A phenylalanine sits on a loop of our target, large ribosomal subunit protein mL53 from Cypriniformes. Together with a neighbouring proline, nearby strands and a helix, it forms the site facing our 84-residue minibinder.

Here is the target: MAASRGAVVLKTVKKIVVQLCPFESNVRSTRDFLVMVGSEKARSSNINCEIITEVKHDRSESVIDITFVDGERLVMKGSKLTTQEMLSALQTRCSAKNPQAKAGDKK

And here is the starting binder: GELLFNEKPKNEKEAERVMRAYFEAFLEAKKEKDKDLIDRLFRNVRRNLGSFEQIFILYENAFIFGVISEKRFERLIKELEEEQ

Predicted starting complex, target first:
């Protein structure tokens, strides 16, 4: 089942660092998030965006650490958020930094 | 090398152990740049895990940790779905 209907755009994102225990029950939303942002469509929107995944073995919840080009940081804890909540948080901040996306942000 | 399982896991805990063993083998094979081993591991996954969800999770982890390309990931998922 596809996790998202819309394409993920990374134009204002400098780096995404994700630390996860890949088989824990609380990591599924983070795995699905990584599939969405790691897609060729998402990567092609910003070839300079670095995506780093790190394996943890301590059963701790995943941590998603996003640095935007303007220096803003977004840190999310994967056990508390769905994939859609993670994508929404990312896309809201990207829209705020990209005036061309403002027309879609009228809700 | 790690021993690969000959029989399907009997319960969820055994299944998780098998999945972790495959994932660790994937990561090791990637470090060694051993494409033939990667191919063998993917065939063994299909034979030795009976659950669509278990196999799907392994394919996802292989993609997000860079063991396989998106193109191969999509092909593997398509093949898995066609067998359901």
């Amino acid at each position: 089942m596809a996790a998202s209907r819309g394409a993920v755009v990374l134009k204002t994102v400098k780096k995404i660092v994700v630390q996860l225990c890949p088989f824990e029950s609380n990591v599924r939303s983070t795995r699905d998030f990584l599939v969405m942002v790691g897609s060729e469509k998402a990567r092609s929107s910003n070839i300079n965006c670095e995506i780093i995944t790190e394996v943890k073995h301590d059963r701790s919840e995943s941590v998603i650490d996003i640095t935007f080009v303007d220096g803003e940081r977004l840190v999310m804890k994967g056990s508390k958020l769905t994939t859609q909540e993670m994508l929404s948080a990312l896309q809201t901040r990207c829209s705020a930094k990209n005036p061309q996306a403002k027309a879609g942000d009228k809700k | 090398g790690e021993l690969l399982f000959n029989e399907k896991p009997k319960n969820e805990k055994e299944a998780e152990r098998v999945m972790r063993a495959y994932f660790e083998a994937f990561l090791e094979a990637k470090k060694e740049k051993d494409k033939d081993l990667i191919d063998r591991l993917f065939r063994n996954v299909r034979r030795n895990l009976g659950s669509f969800e278990q196999i799907f999770i392994l394919y996802e982890n292989a993609f997000i940790f860079g063991v396989i390309s998106e193109k191969r990931f999509e092909r593997l998922i398509k093949e898995l779905e066609e067998e359901q």

Every structure and binding effect I describe is computed, not measured.

At the start, binder helix 1 meets that phenylalanine, target Phe23. Helix 3 lies across target Arg31 and Val35, and helix 4 reaches target Glu40. Mutations are always in the binder, and each variant is built on the running best.

## Variant 1

We begin with Glu60 to Tyr and Phe63 to Asn. Glu60 forms a salt bridge with target Arg31, close to target Asp32, while Phe63 rests on target Val35. There is reason to expect much weaker binding. No reliable pose emerges, so we cannot apportion blame, and we keep the starting design.

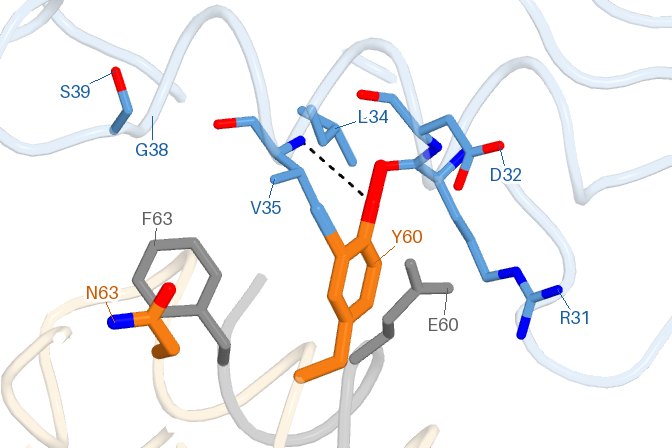
Glu60 to Tyr and Phe63 to Asn near target Arg31, Asp32 and Val35, with old side chains gray, new ones orange and target residues blue. Throughout, dashed lines are the polar contacts of just the one model drawn; the text counts only contacts that most of the models share.

## Variant 2

Next come Ile57 to Val and Phe63 to Glu. Ile57 touches target Phe23 and Arg31, and Phe63 covers target Val35. The prediction: binding deteriorates sharply, with no dependable pose. Trimming one hydrophobic contact and putting charge at another could both cost something.

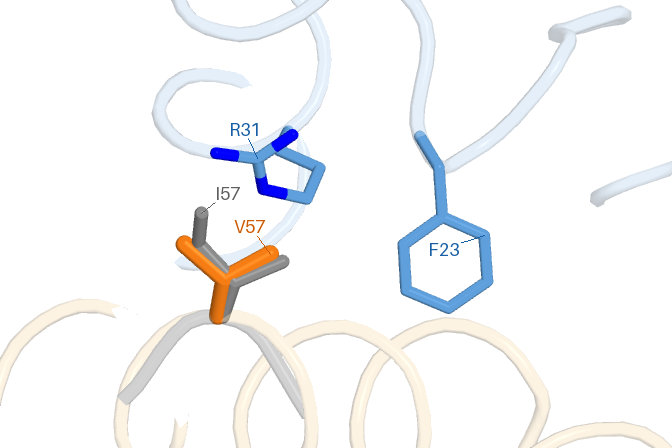
Ile57 to Val, laid onto the earlier pose beside target Phe23 and Arg31.

## Variant 3

Now take Arg20 to Gln, where the arginine leans on target Phe23. Against the running best, this is predicted to leave binding about unchanged. Glutamine keeps the contact, and binder Asn61 settles against target Pro22. The charge seems dispensable, but the mutation is not retained.

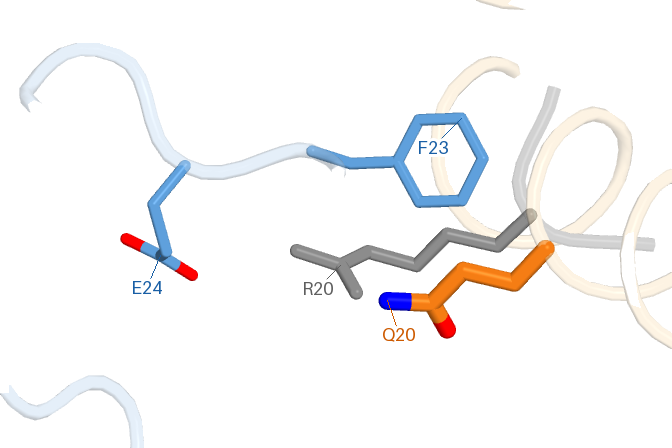
Arg20 to Gln beside target Phe23 and Glu24.

## Variant 4

Consider Val45 to Ile with Glu60 to Gln. Val45 has no lasting target contact, and Glu60, remember, pairs with target Arg31 near target Asp32. We can expect stronger binding, and both mutations enter the running best.

Gln60 hydrogen-bonds to target Arg31 and Asp32 and lies against target Val35. A neutral amide plausibly suits this mixed pair of charges, engaging both without repelling the aspartate. Ile45 stays off the interface, though we cannot exclude a contribution from it.

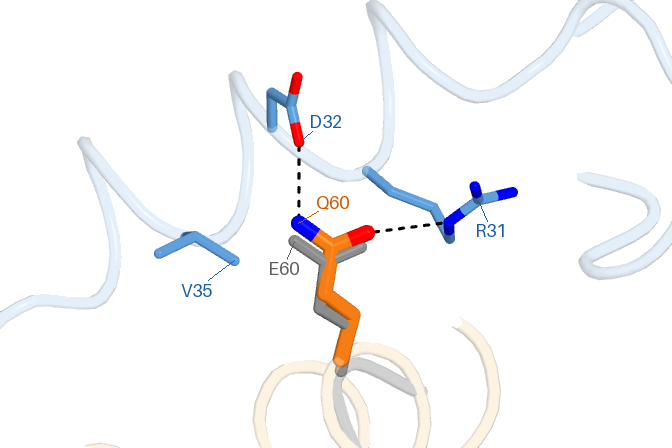
Glu60 to Gln with target Arg31, Asp32 and Val35.

## Variant 5

What about Ile64 to Phe? The isoleucine nestles among target Arg31, Leu34 and Val35. Computed binding falls far below the running best, and no convincing pose remains. The larger, rigid ring probably does not fit against this helix.

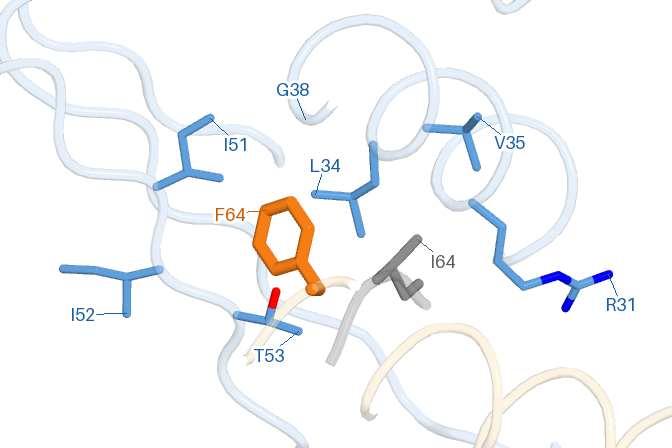
Ile64 to Phe among target Arg31, Leu34, Val35 and Thr53.

## Variant 6

Here we have Glu7 to Phe in a loop and Glu74 to Leu in helix 4. Neither glutamate steadily touches the target. The pair is predicted to make a better binder, and both are carried forward. The new residues make no steady contact either, so the interface does not explain the gain.

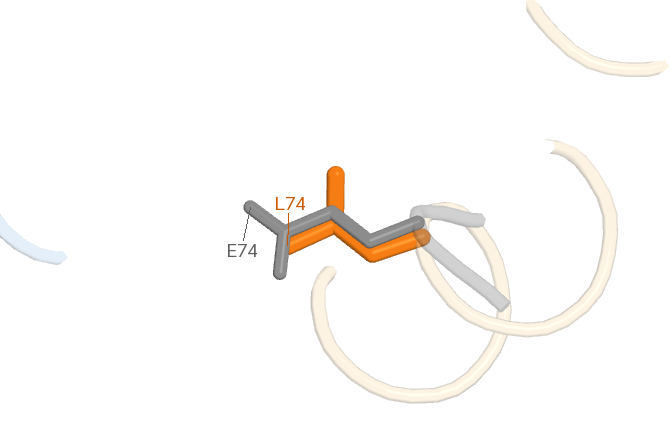
Glu74 to Leu, with no target residue close enough to draw.

## Variant 7

The binder has its own Phe23, which touches target Pro22, Phe23 and Val55. We combine Phe23 to Glu with Glu70 to Asp, where Glu70 meets target Ser39 and hydrogen-bonds to the backbone of target Glu40. There is reason to expect far weaker binding. Without a trustworthy pose, I can only suggest that charge suits the hydrophobic patch poorly, or that aspartate cannot reach the backbone.

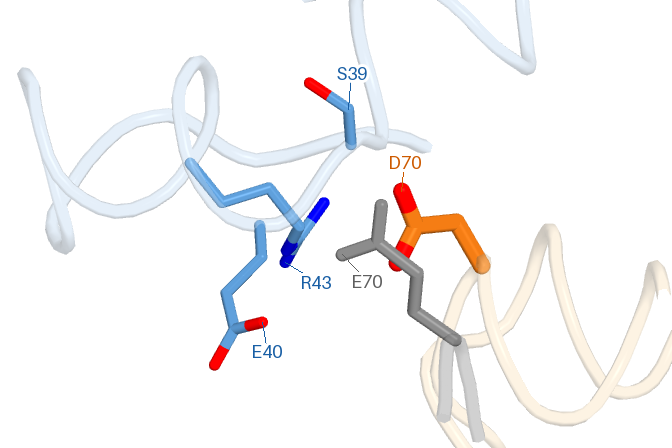
Glu70 to Asp near target Ser39, Glu40 and Arg43.

## Variant 8

At that same hydrophobic patch, try binder Phe23 to Leu alone. The prediction: binding holds steady, and the running best stands. Leucine keeps target Pro22 and Phe23 but loses target Val55, while binder Glu16 gains contact with target Phe23. Apparently a hydrophobic side chain can serve here without being aromatic.

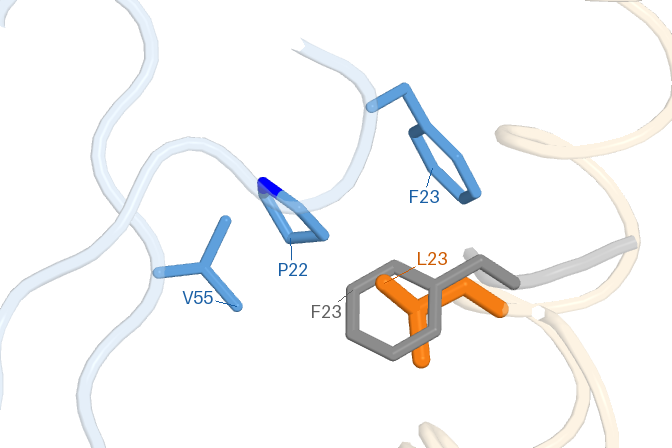
Binder Phe23 to Leu against target Pro22, Phe23 and Val55.

## Variant 9

Now Asn61 to Tyr, where the asparagine just grazes target Pro22, Phe23 and Arg31. Against the running best, this is predicted to give a better binder, and we keep it.

Tyrosine presses against those residues and target Leu20, and hydrogen-bonds to the backbone of target Pro22. It likely fills underused space while anchoring itself with a polar bond. Meanwhile, binder Ile57 and Leu58 let go of target Phe23, and binder Glu16 no longer sits near the like charge of target Glu24.

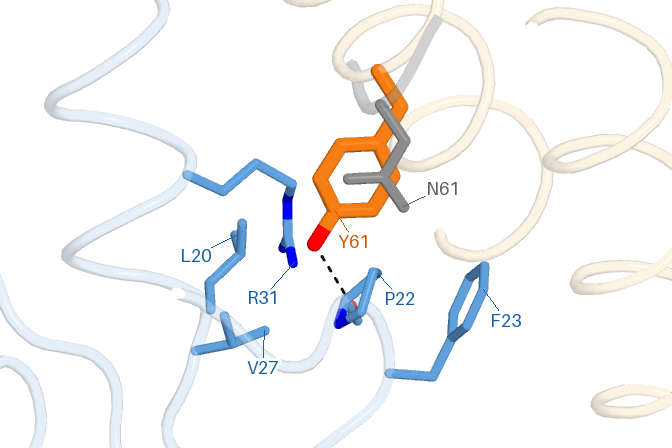
Asn61 to Tyr among target Leu20, Pro22, Phe23 and Arg31.

## Variant 10

Ile77 to Met changes a helix 4 residue with no stable target contact. We expect binding to be neither stronger nor weaker. Methionine also stays clear of the target, which may be why, and we leave it behind.

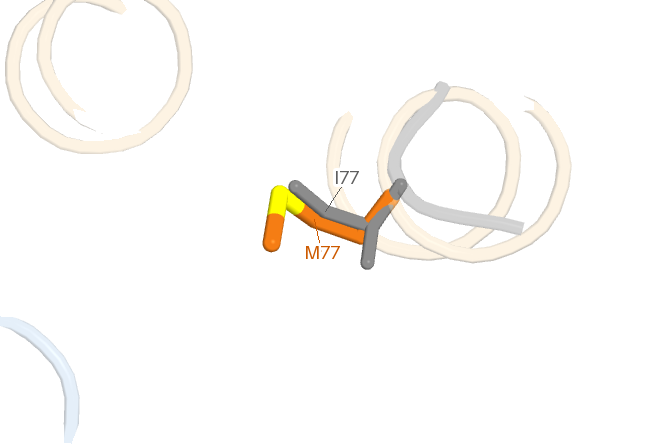
Ile77 to Met, with no target residue in drawing range.

## Variant 11

Lys35 to Tyr and Phe56 to Glu both replace residues outside the interface. Modelled binding stays level with the running best. Despite the large chemical changes, neither newcomer engages the target, and neither is kept.

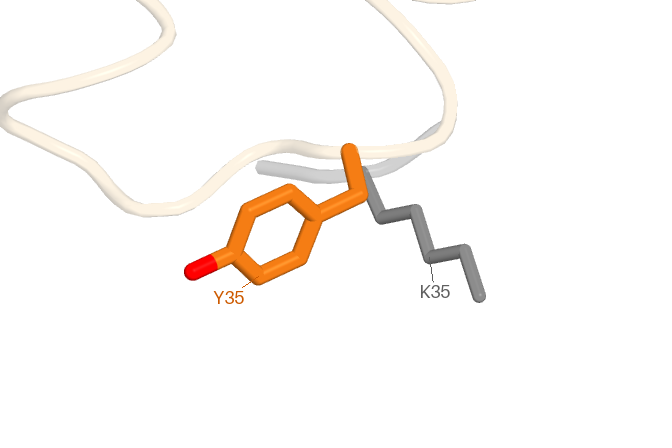
Lys35 to Tyr, with no target residue near enough to show.

## Variant 12

Take Ile57 to Glu with Gln60 to Asp. Ile57 lies against target Arg31, and Gln60 bonds to target Arg31 and Asp32. This is predicted to make a much poorer binder, with no reliable pose. Acids might look attractive beside arginine, but Asp60 may restore the repulsion from target Asp32, and Glu57 gives up a hydrophobic side chain.

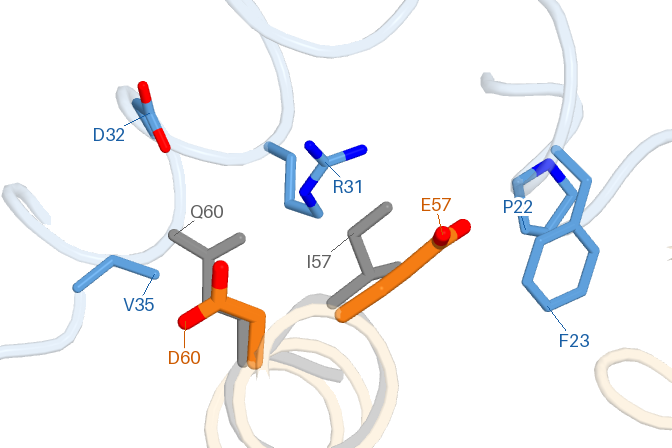
Ile57 to Glu and Gln60 to Asp, laid onto the earlier pose near target Phe23, Arg31 and Asp32.

## Variant 13

Next are Met19 to Phe and Glu70 to Gln. Met19 touches target Phe23, while Glu70 holds the backbone of target Glu40 despite their like charges. There is reason to expect weaker binding, so both are dropped.

The new residues keep those contacts, but the pose shifts. Binder Arg20 and Phe23 leave target Phe23, and binder Tyr61 loses its backbone hydrogen bond. Gains, including a salt bridge from binder Glu12 to target Arg59, apparently do not compensate. The bulkier Phe19 may drive the shift, though neither mutation is tested alone.

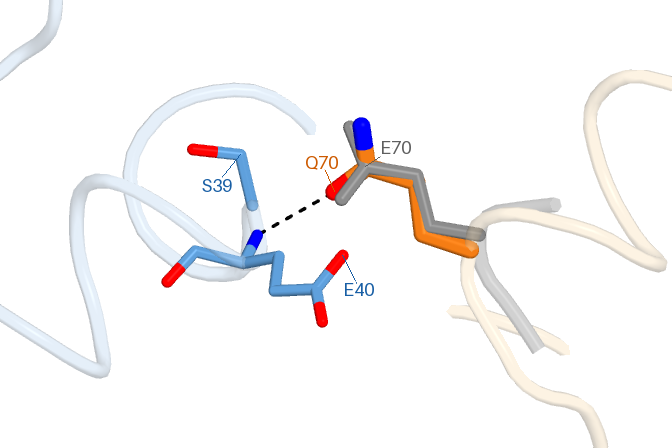
Glu70 to Gln beside target Ser39 and Glu40.

## Variant 14

Now Glu24 to Gly and Tyr61 to Arg. Glu24 brushes target His57, and Tyr61 sits between the target's loop and its Arg31. The prediction: binding deteriorates greatly, with no settled pose. Arginine may repel target Arg31, and glycine may loosen binder helix 1.

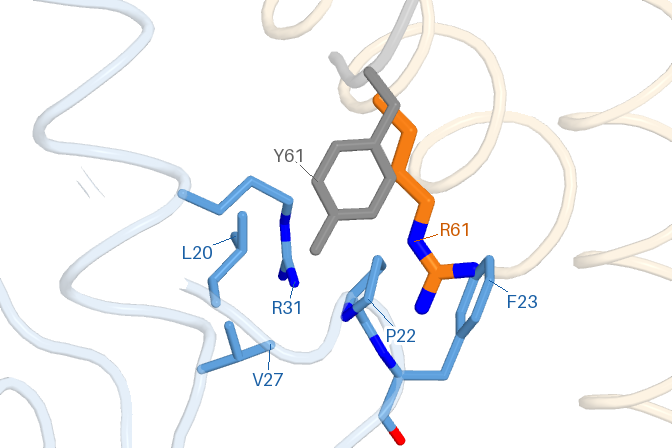
Tyr61 to Arg, laid onto the earlier pose among target Leu20, Pro22, Phe23 and Arg31.

## Variant 15

Here Glu24 to Val accompanies Phe63 to Asn. Glu24 skims target His57, and Phe63 covers target Val35 and Gly38. Binding is predicted to be essentially unchanged, so the running best stays.

Val24 has no steady contact, and Asn63 only grazes target Val35. The ring at 63 thus seems optional. That points toward Tyr60 as the trouble in our first variant, although the backgrounds differ.

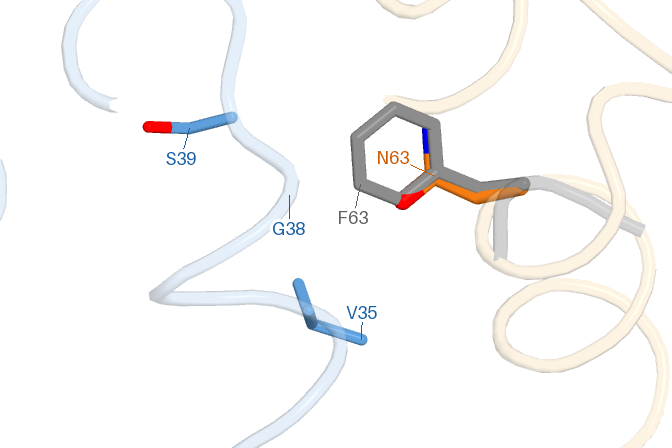
Phe63 to Asn near target Val35, Gly38 and Ser39.

## Variant 16

Arg47 to Lys alters a helix 2 position with no regular target partner. We can expect neither tighter nor looser binding. Lysine preserves the charge and likewise finds no partner, and we do not adopt it.

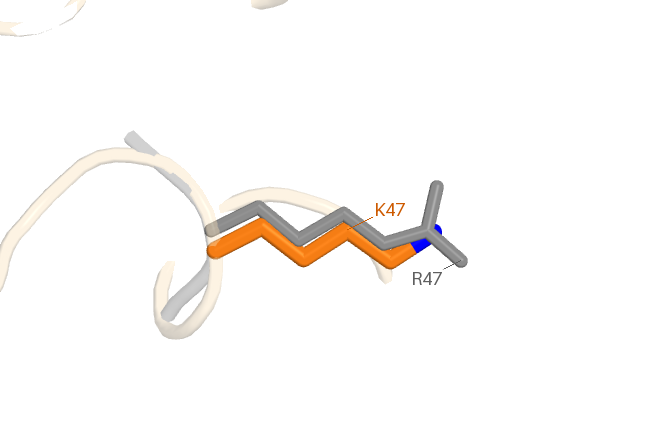
Arg47 to Lys, with no target residue close enough to appear.

## Variant 17

Consider Tyr61 to Gly with Phe63 to Trp. Tyr61 grips the target around Pro22, while Phe63 lies over target Val35 and Gly38. Computed binding drops steeply, and no credible pose is found. Removing the tyrosine side chain and putting glycine in a helix are likely costs, though tryptophan's bulk could matter too.

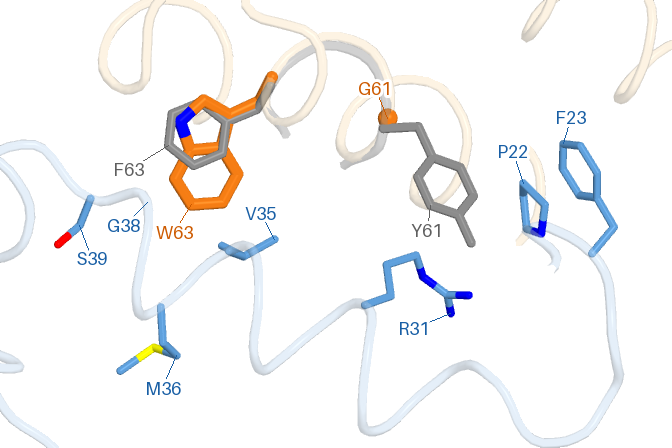
Tyr61 to Gly and Phe63 to Trp, laid onto the earlier pose near target Pro22, Phe23, Arg31 and Val35.

## Variant 18

Starting from those same contacts, try Tyr61 to Thr and Phe63 to Leu. Against the running best, this is predicted to leave a far poorer binder.

Thr61 scarcely reaches target Pro22, Phe23 and Arg31, while Leu63 retains target Val35. Binder Phe23 also loses target Pro22, and binder Gln60 stops packing against target Arg31. Since position 63 has tolerated asparagine, I suspect mainly the missing tyrosine.

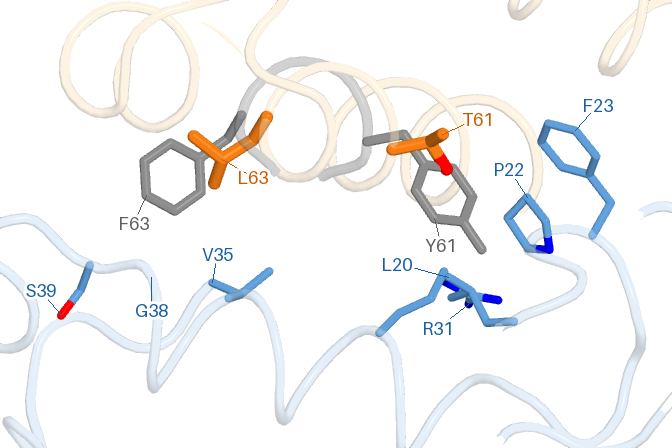
Tyr61 to Thr and Phe63 to Leu near target Pro22, Phe23, Arg31 and Val35.

## Variant 19

Lys13 to Arg and Val18 to Leu change helix 1 residues that lack persistent target contacts. There is reason to expect about the same binding. Both conservative replacements remain off the interface, and neither is carried forward.

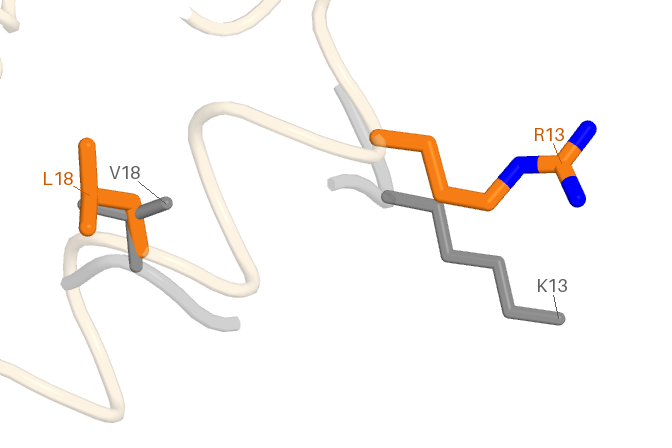
Lys13 to Arg and Val18 to Leu, with no target residue near enough to draw.

## The overall best

Our best design is variant 9, predicted to bind far better than the start. It carries Glu7 to Phe, Val45 to Ile, Glu60 to Gln, Asn61 to Tyr and Glu74 to Leu.

Here is its sequence: GELLFNFKPKNEKEAERVMRAYFEAFLEAKKEKDKDLIDRLFRNIRRNLGSFEQIFILYQYAFIFGVISEKRFLRLIKELEEEQ

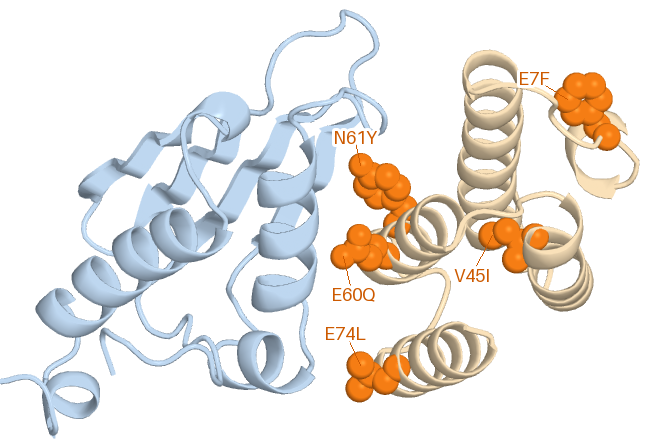
The final complex, with the target pale blue, the binder pale orange and side chains that differ from the start as orange spheres.

So what does this target want? The predictions favor an interface centred on binder helix 3. That means a neutral amide at 60 to engage target Arg31 and Asp32, a tyrosine at 61 to pack beside target Phe23 and bond to the loop's backbone, and a compact hydrophobic residue such as isoleucine at 64.

Around that centre, they favor keeping binder Met19 and Ile57, phenylalanine or leucine at binder position 23, and a side chain at 70 long enough to reach the backbone of target Glu40, though the evidence for 19, 57 and 70 comes from paired mutations. Binder positions 20 and 63 each appear to tolerate an amide.

They argue against an aromatic ring at 64 and, less directly, against acids at 23, 57 or 60, tyrosine at 60, and a small or positively charged residue at 61.